Nanobody edits against an acyl carrier protein

The target was an acyl carrier protein from Eubacteriales: MMKTLRERVLQILQEVRHDVDFEKETKLIDDGILDSFDIIAVVSELNENFEIEITADELEPENFNTLDAVVELVESLQ

The starting nanobody, numbered sequentially along its chain, was: QVQLQESGGGLVQAGGSLRLSCTASGRTSSIVFMGWFRQAPGKEREFVATVLWGLGITDYADSVKGRFTISRDNAKNTVYLQMNSLKPEDTAVYYCAADTEFPSARSEDWEYWGQGTQVTVSS

Folding the sequences together gives this model.
């Protein structure tokens, strides 16, 4: 079973927050939808699953407000 | 290396307010979290409040929710703790802390610590 990068990132986000519609949300950070625990979990899972290093430099709302932004961040760090 | 300088502690009557400040210097661009912990005599150090620096997300211990507010001034590399409706139970040494690694939010073993500032709330 082959999954796209986007599908893999979506699965990670959904495992952290089952109640959020990540395909539709555009203000995950700006509207306070994700809290600090969610971000810690997401970053940890992304770093582990994609063998990347998200650091303080990448912690900007632009990188986390949408699913597509997270996907672009992961892609840029590979 | 990150250095933290605290200020603003003191003596206040119950129901009063204090504002603590903590200024970071050194390699501050690597900071992920800043926050406040406190330790009363004979007790373990406990979490009070934190801010995820780049995203501005805040979190609070249940015992201070609604009374304490953490905020930041990115231009000054400073976090503040506004403490309102103070109770004698809030008496403690308050420590500023910072962490540059993930996933260390809410960890009582944060990397960098200030010297502590005494807050005393009299009844």
């Amino acid at each position: 079973m082959m999954k796209t990068l986007r599908e893999r990132v979506l699965q990670i986000l959904q495992e952290v927050r089952h109640d959020v519609d990540f395909e539709k949300e555009t203000k995950l950070i700006d509207d306070g939808i994700l809290d600090s625990f969610d971000i810690i979990a997401v970053v940890s899972e992304l770093n582990e699953n994609f063998e990347i290093e998200i650091t303080a430099d990448e912690l900007e709302p632009e990188n986390f407000n949408t699913l597509d932004a997270v996907v672009e961040l992961v892609e840029s760090l590979q | 290396q990150v250095q933290l300088q605290e200020s603003g502690g003191g003596l206040v009557q119950a129901g009063g307010s204090l504002r603590l400040s903590c200024t970071a210097s050194g390699r501050t661009s690597s900071i992920v979290f800043m926050g406040w912990f406190r330790q009363a005599p004979g007790k373990e150090r406990e979490f009070v409040a934190t801010v995820l620096w780049g995203l501005g997300i805040t979190d609070y211990a249940d015992s201070v929710k609604g009374r304490f507010t953490i905020s930041r001034d990115n231009a000054k590399n400073t976090v503040y703790l506004q403490m309102n409706s103070l109770k004698p139970e809030d008496t403690a040494v308050y420590y500023c802390a910072a962490d540059t690694e993930f996933p260390s939010a809410r960890s009582e073993d944060w990397e960098y610590w200030g010297q502590g500032t005494q807050v005393t709330v009299s009844s």

Nothing was tested at the bench, so all structures and effects on binding here are computed predictions.

The first mutant was Ile57→Ala, in the binder's CDR2, where the isoleucine lay against Asp35, Ser36 and Ile39 of the target. It ranked far lower than the starting design, which remained the running best. No reliable bound arrangement emerged, so there were no new contacts to read. A lone methyl group probably could not cover the nonpolar surface that isoleucine had buried.

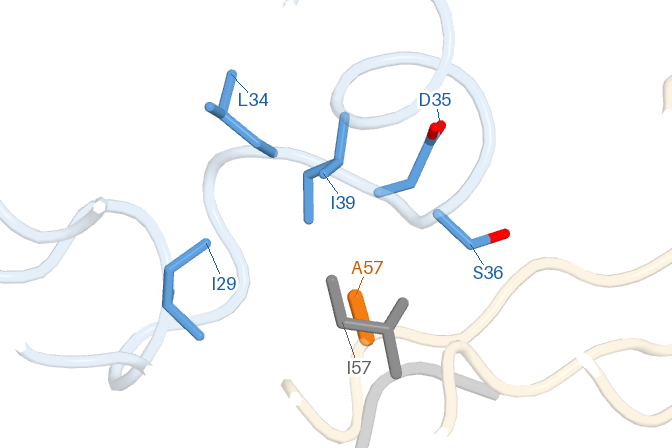
Ile57→Ala near target Asp35, Ser36 and Ile39, with the old side chain in gray, the new one in orange and target residues in blue. Throughout, dashed lines are the polar contacts of just the one model drawn; the description keeps to bonds found in a majority of the models.

Thr100→Ser changed a CDR3 residue that had no consistent contact with the target. The edit was predicted to diminish binding and was dropped. Serine made no steady contact either, but the binder's Leu52 moved from target Ser36 toward target Leu59. Threonine's methyl group may have helped hold the loops in place, although the contacts did not establish this.

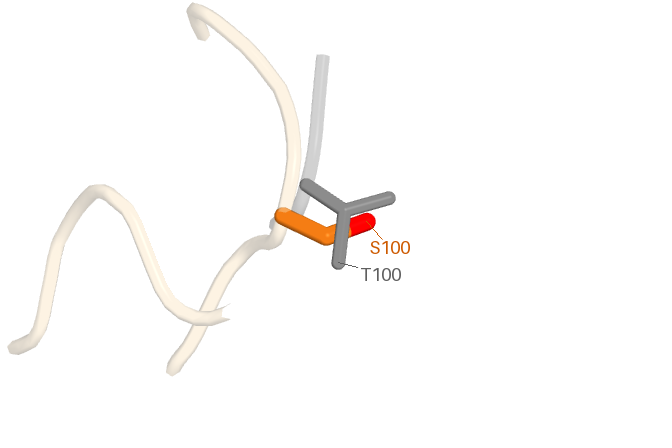
Thr100→Ser, with no target residue near enough to be drawn.

Leu52→Ala shortened a CDR2 side chain that rested on the target's helical residues Ser36 and Ile39. This mutant ranked lower than the running best. Ala52 made a backbone hydrogen bond to Ser36, the binder's Phe47 and Thr50 met target Phe37, and its Ile57 reached target Ile29. These additions apparently did not make up for the lost fit of leucine against the helix.

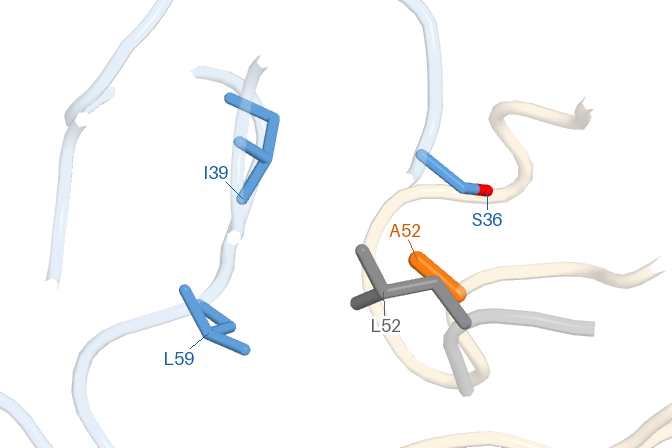
Leu52→Ala beside target Ser36, Ile39 and Leu59.

Ser104→Asp/Trp110→Ala altered two CDR3 residues, neither in steady contact with the target. Together the edits were predicted to boost binding, and both were carried into the new running best. The new side chains also made no lasting contact, while the binder's Phe102 gained target Thr55 and let go of target Ile40. A change in how CDR3 sat was a plausible cause, but neither edit was tried alone, so the credit could not be assigned.

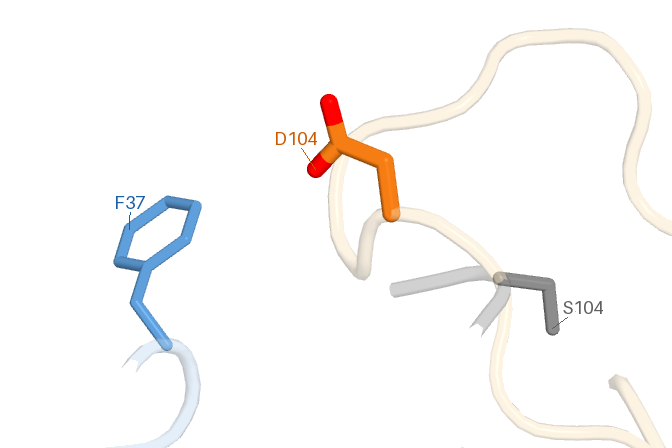
The Ser104→Asp edit, shown with target Phe37.

Asp59→Tyr put an aromatic ring at a CDR2 position that had only grazed target Ser36 and Phe37. The mutant ranked far lower and was set aside. The tyrosine did pack against Phe37, and the binder's Phe102 regained target Ile40, so the contacts did not explain the loss. The ring may have been too bulky to sit there without disturbing its neighbours.

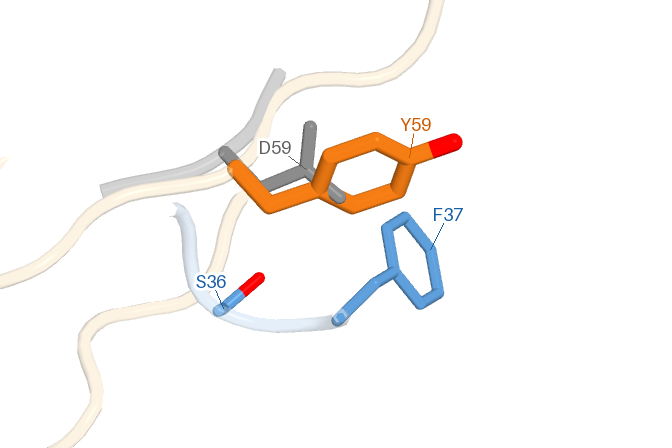
Asp59→Tyr next to target Ser36 and Phe37.

Leu55→Val came at a CDR2 residue that touched a broad patch of the target: Ile29, Ile39, Leu59, Glu60 and Pro61. It was predicted to diminish binding sharply, and the complex could not be modelled with confidence. Valine is hydrophobic too, but it is shorter and branches next to the backbone, so it probably could not fill this largely nonpolar pocket as leucine did.

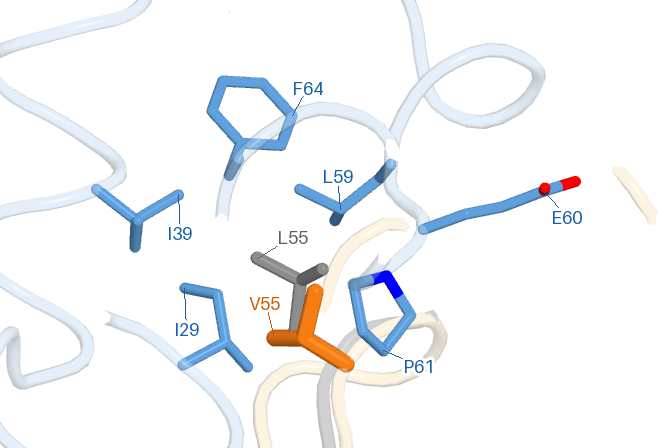
Leu55→Val among target Ile29, Ile39, Leu59, Glu60, Pro61 and Phe64.

Gly54→Val added a side chain just before the binder's Leu55, where glycine had brushed target Leu59, Glu60 and Pro61. This mutant ranked far below the running best, and no dependable docking was found. Glycine takes up little room and permits backbone angles that valine resists, so either crowding or a distorted CDR2 turn could have been responsible.

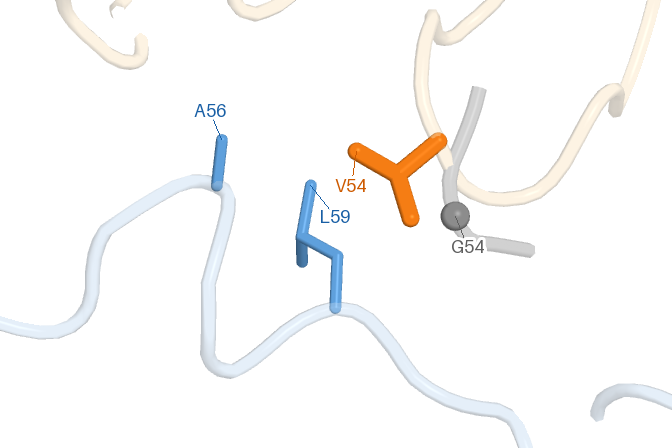
Gly54→Val with target Ala56 and Leu59.

Val32→Ile lengthened a CDR1 side chain that sat against target Ala56. The edit was predicted to boost binding and joined the running best. Isoleucine kept Ala56 and also reached target Leu59, while the binder's Phe102 shifted from target Thr55 back to Ile40. The extra carbon likely filled a small hydrophobic gap without giving up the branched shape of valine.

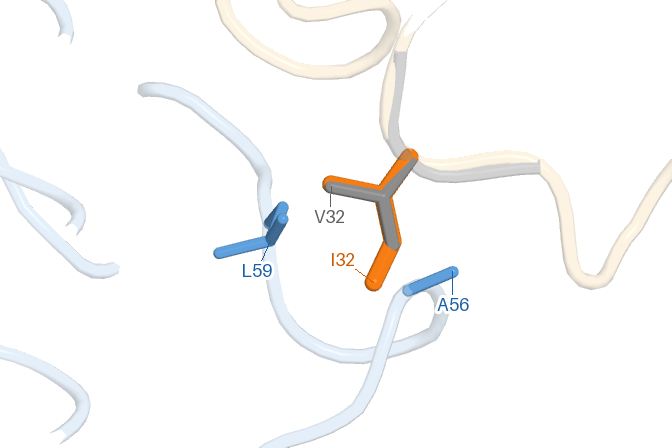
Val32→Ile beside target Ala56 and Leu59.

Leu52→Phe enlarged the binder residue lying on target Ser36 and Ile39. It ranked far lower, and leucine stayed. The ring kept both contacts and added target Ile40 and Leu59, so touching more of the target was not enough. Since alanine had also fared worse, the site seemed to suit a medium-sized aliphatic group, with a rigid ring perhaps wedging the surfaces out of their best fit.

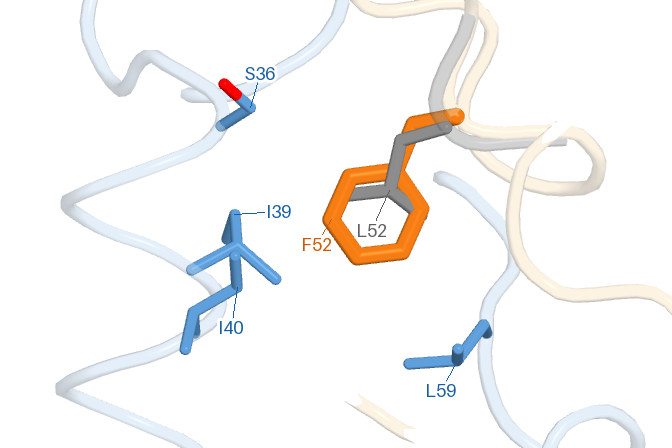
Leu52→Phe among target Ser36, Ile39, Ile40 and Leu59.

Pro103→Leu replaced a CDR3 proline that, in the running best, leaned on target Ile40. Predicted binding was essentially unchanged, and the edit was not kept. Leucine only skimmed Ile40, and the binder's neighbouring Phe102 traded that residue for target Thr55. Neither the proline ring nor its contact with Ile40 appeared to be essential.

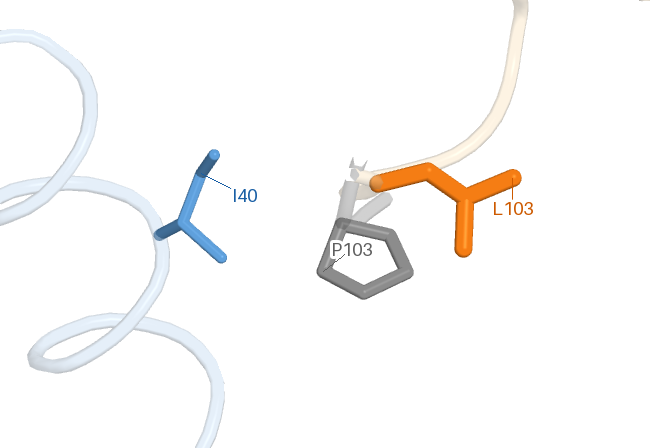
Pro103→Leu near target Ile40.

Ile57→Met changed the CDR2 residue that by then rested on target Asp35 and Ser36. A large drop in binding was predicted. Methionine held both contacts and added target Ile39, but the binder's Ile32 lost target Leu59. The flexible, unbranched chain may have seated CDR2 less precisely than isoleucine, with effects reaching across to CDR1.

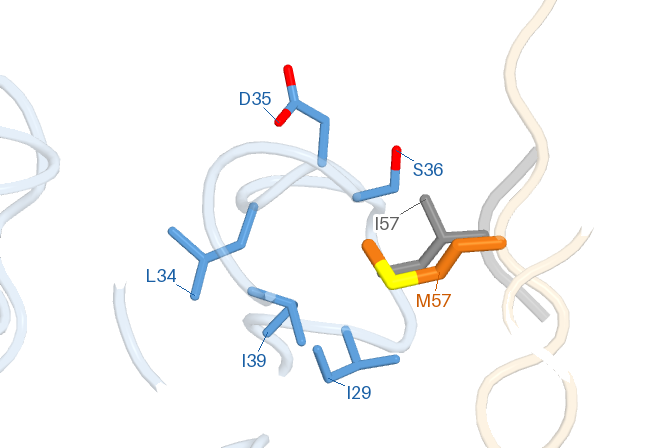
Ile57→Met with target Ile29, Leu34, Asp35, Ser36 and Ile39.

Ile57→Ala was then tried on the updated running best, again at the contact with target Asp35 and Ser36. It ranked far lower here too. This time a complex could be modelled, with alanine touching both residues and the binder's Thr58 forming a backbone-to-backbone hydrogen bond with Ser36. However, the binder's Asp59 came close to the like charge of target Asp35, its Ile32 lost target Leu59, and its Phe33 lost target Ile40. The smaller side chain seemed to let the nanobody tilt, at the expense of CDR1 packing.

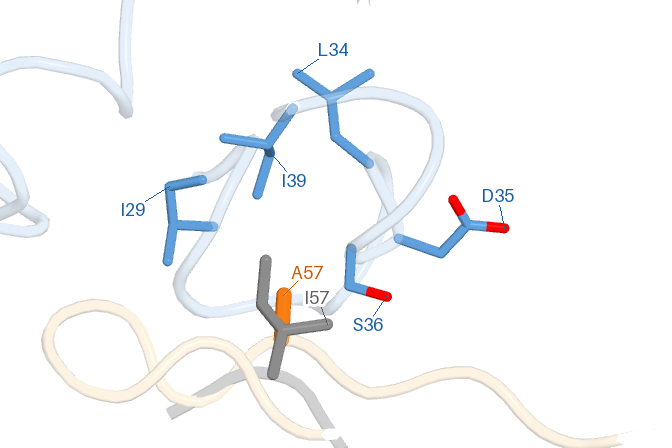
Ile57→Ala with target Ile29, Leu34, Asp35, Ser36 and Ile39.

Pro103→Val put a short, branched residue in place of the CDR3 proline on target Ile40. The mutant ranked higher and became the running best. Valine itself hardly met Ile40, while the binder's Phe102 left that residue and settled against target Ile54 and Thr55. Leucine had produced a similar shift, without Ile54 and without a gain. The benefit was therefore probably indirect, perhaps because branching next to the backbone favored a better shape for CDR3.

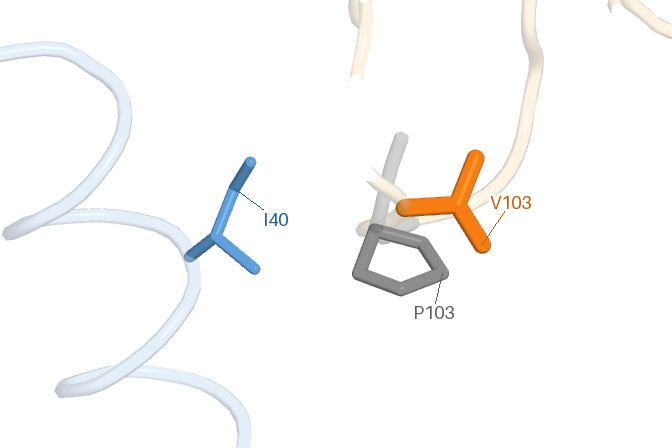
Pro103→Val near target Ile40.

Phe33→Ala removed a CDR1 ring that covered target Ser36 and Ile40. This was predicted to diminish binding greatly, and the phenylalanine was retained. Alanine made no persistent contact with the target. The likeliest reason was the plain loss of a broad nonpolar surface against the helix.

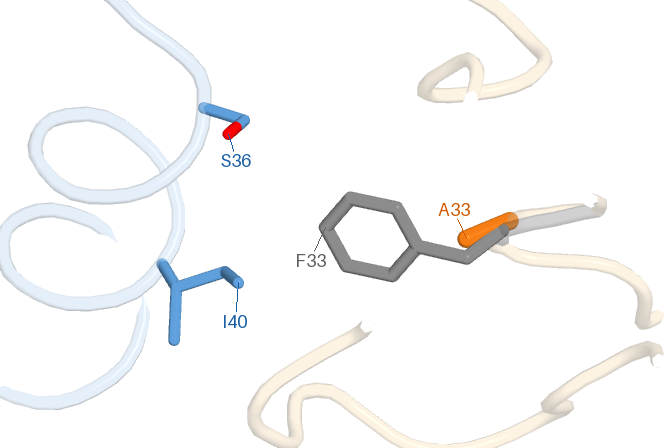
Phe33→Ala beside target Ser36 and Ile40.

Leu55→Phe placed a larger residue in the pocket formed by target Ile29, Ile39, Leu59, Glu60 and Pro61. The mutant fell far below the running best in rank. Phenylalanine kept all of those partners and reached target Phe64 as well, so no lost contact accounted for the result. Taken with valine, it suggested a pocket selective for shape, too deep for the shorter residue and awkward for a flat ring.

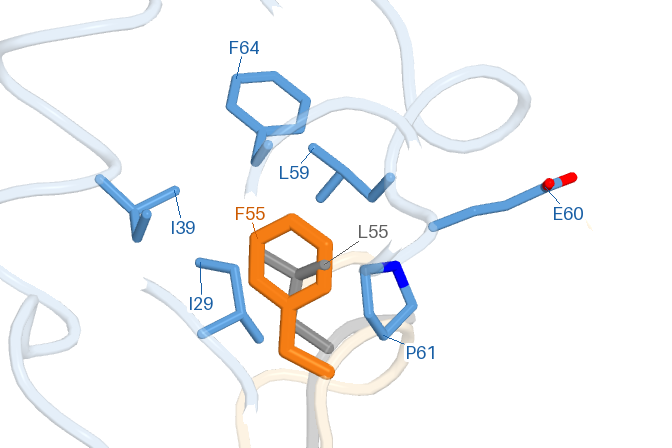
Leu55→Phe among target Ile29, Ile39, Leu59, Glu60, Pro61 and Phe64.

Ser30→Asn exchanged polar residues in CDR1, at a position in glancing contact with target Ala56. It ranked about level with the running best, which kept its serine. Asparagine was just as peripheral, probably facing mostly solvent. The binder's Phe102 lost target Ile54 at no evident cost, a reason not to credit that contact alone for the gain from Val103.

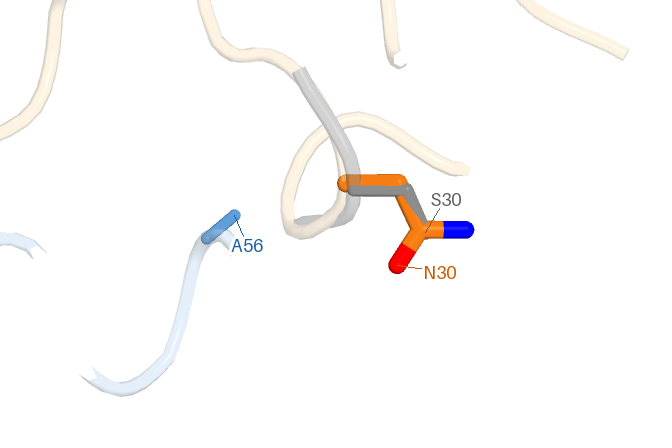
Ser30→Asn near target Ala56.

Ile57→Val trimmed one carbon from the binder side chain on target Asp35 and Ser36. It was predicted to diminish binding and was not adopted. Valine kept both contacts and added target Ile29 and Ile39, which did not explain the decline. The penalty was milder than with alanine or methionine, suggesting that branching next to the backbone supplied part of what the site needed and isoleucine's length the rest.

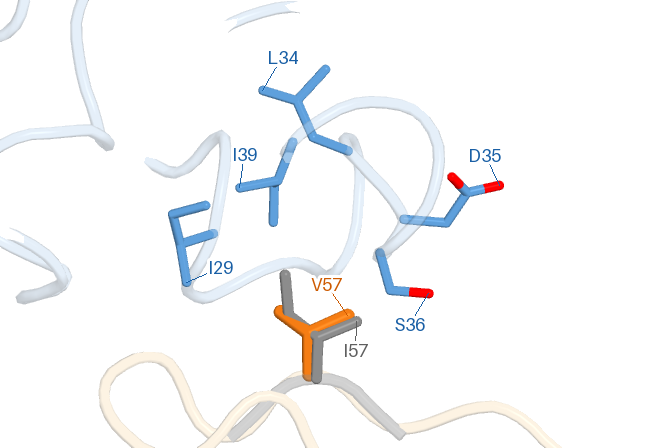
Ile57→Val with target Ile29, Leu34, Asp35, Ser36 and Ile39.

Ser29→Leu introduced a hydrophobic side chain where CDR1 lightly touched target Ala56 and Asp57. Predicted binding stayed about the same, and the edit was left out. Leucine only grazed Ala56, and presumably sat too far out on the rim to bury useful surface.

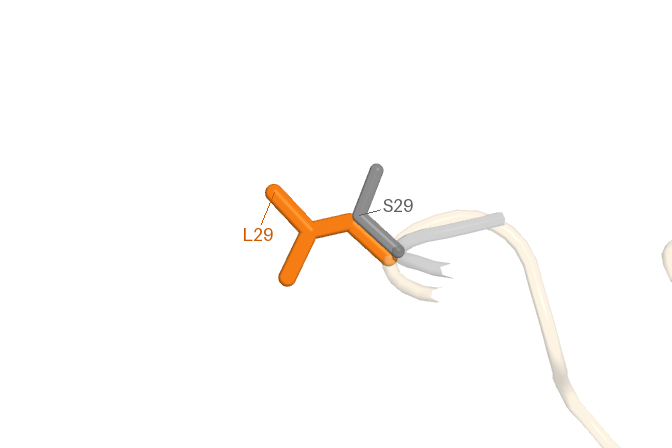
Ser29→Leu, with no target residue close enough to be shown.

The best design overall carried Val32→Ile/Pro103→Val/Ser104→Asp/Trp110→Ala. It ranked far higher than the starting nanobody, and its interface was modelled with confidence. Its sequence was: QVQLQESGGGLVQAGGSLRLSCTASGRTSSIIFMGWFRQAPGKEREFVATVLWGLGITDYADSVKGRFTISRDNAKNTVYLQMNSLKPEDTAVYYCAADTEFVDARSEDAEYWGQGTQVTVSS

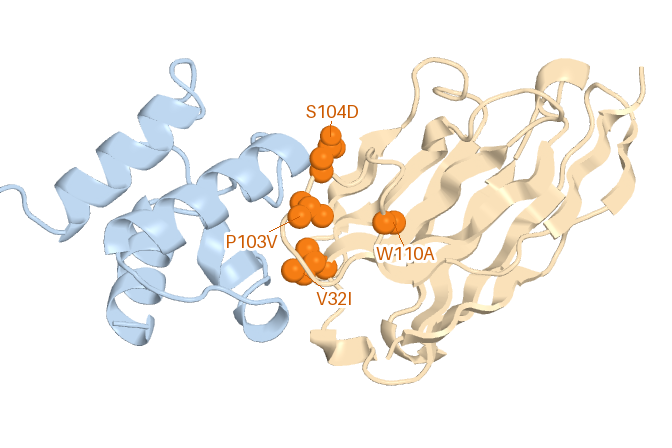
The final complex, with the target in pale blue, the binder in pale orange and the side chains that differ from the start as orange spheres.

Against this target, the predictions favored closely fitted hydrophobic side chains. In CDR2 they favored Leu52 on target Ser36 and Ile39, Leu55 in the pocket of target Ile29, Ile39, Leu59, Glu60 and Pro61, and Ile57 on target Asp35 and Ser36, with glycine kept at binder position 54. In CDR1 they favored the ring of Phe33 over target Ser36 and Ile40, and isoleucine at position 32 to span target Ala56 and Leu59.

In CDR3, Phe102 lay on target Val43, Ile54, Thr55 and Leu59, and Arg106 on target Phe37, though neither was itself edited. The predictions favored threonine over serine at binder position 100, valine at 103, and the Asp104/Ala110 pair, all apparently acting indirectly. They were indifferent to the edits tried at the binder's rim positions 29 and 30.

The changes to avoid, on these predictions, were shrinking binder positions 33, 52, 55 or 57, putting aromatic rings at 52, 55 or 59, and placing methionine at 57 or valine at 54. Several of those mutants touched more of the target and still ranked lower, so the shape of a side chain appeared to matter more than how many residues it reached.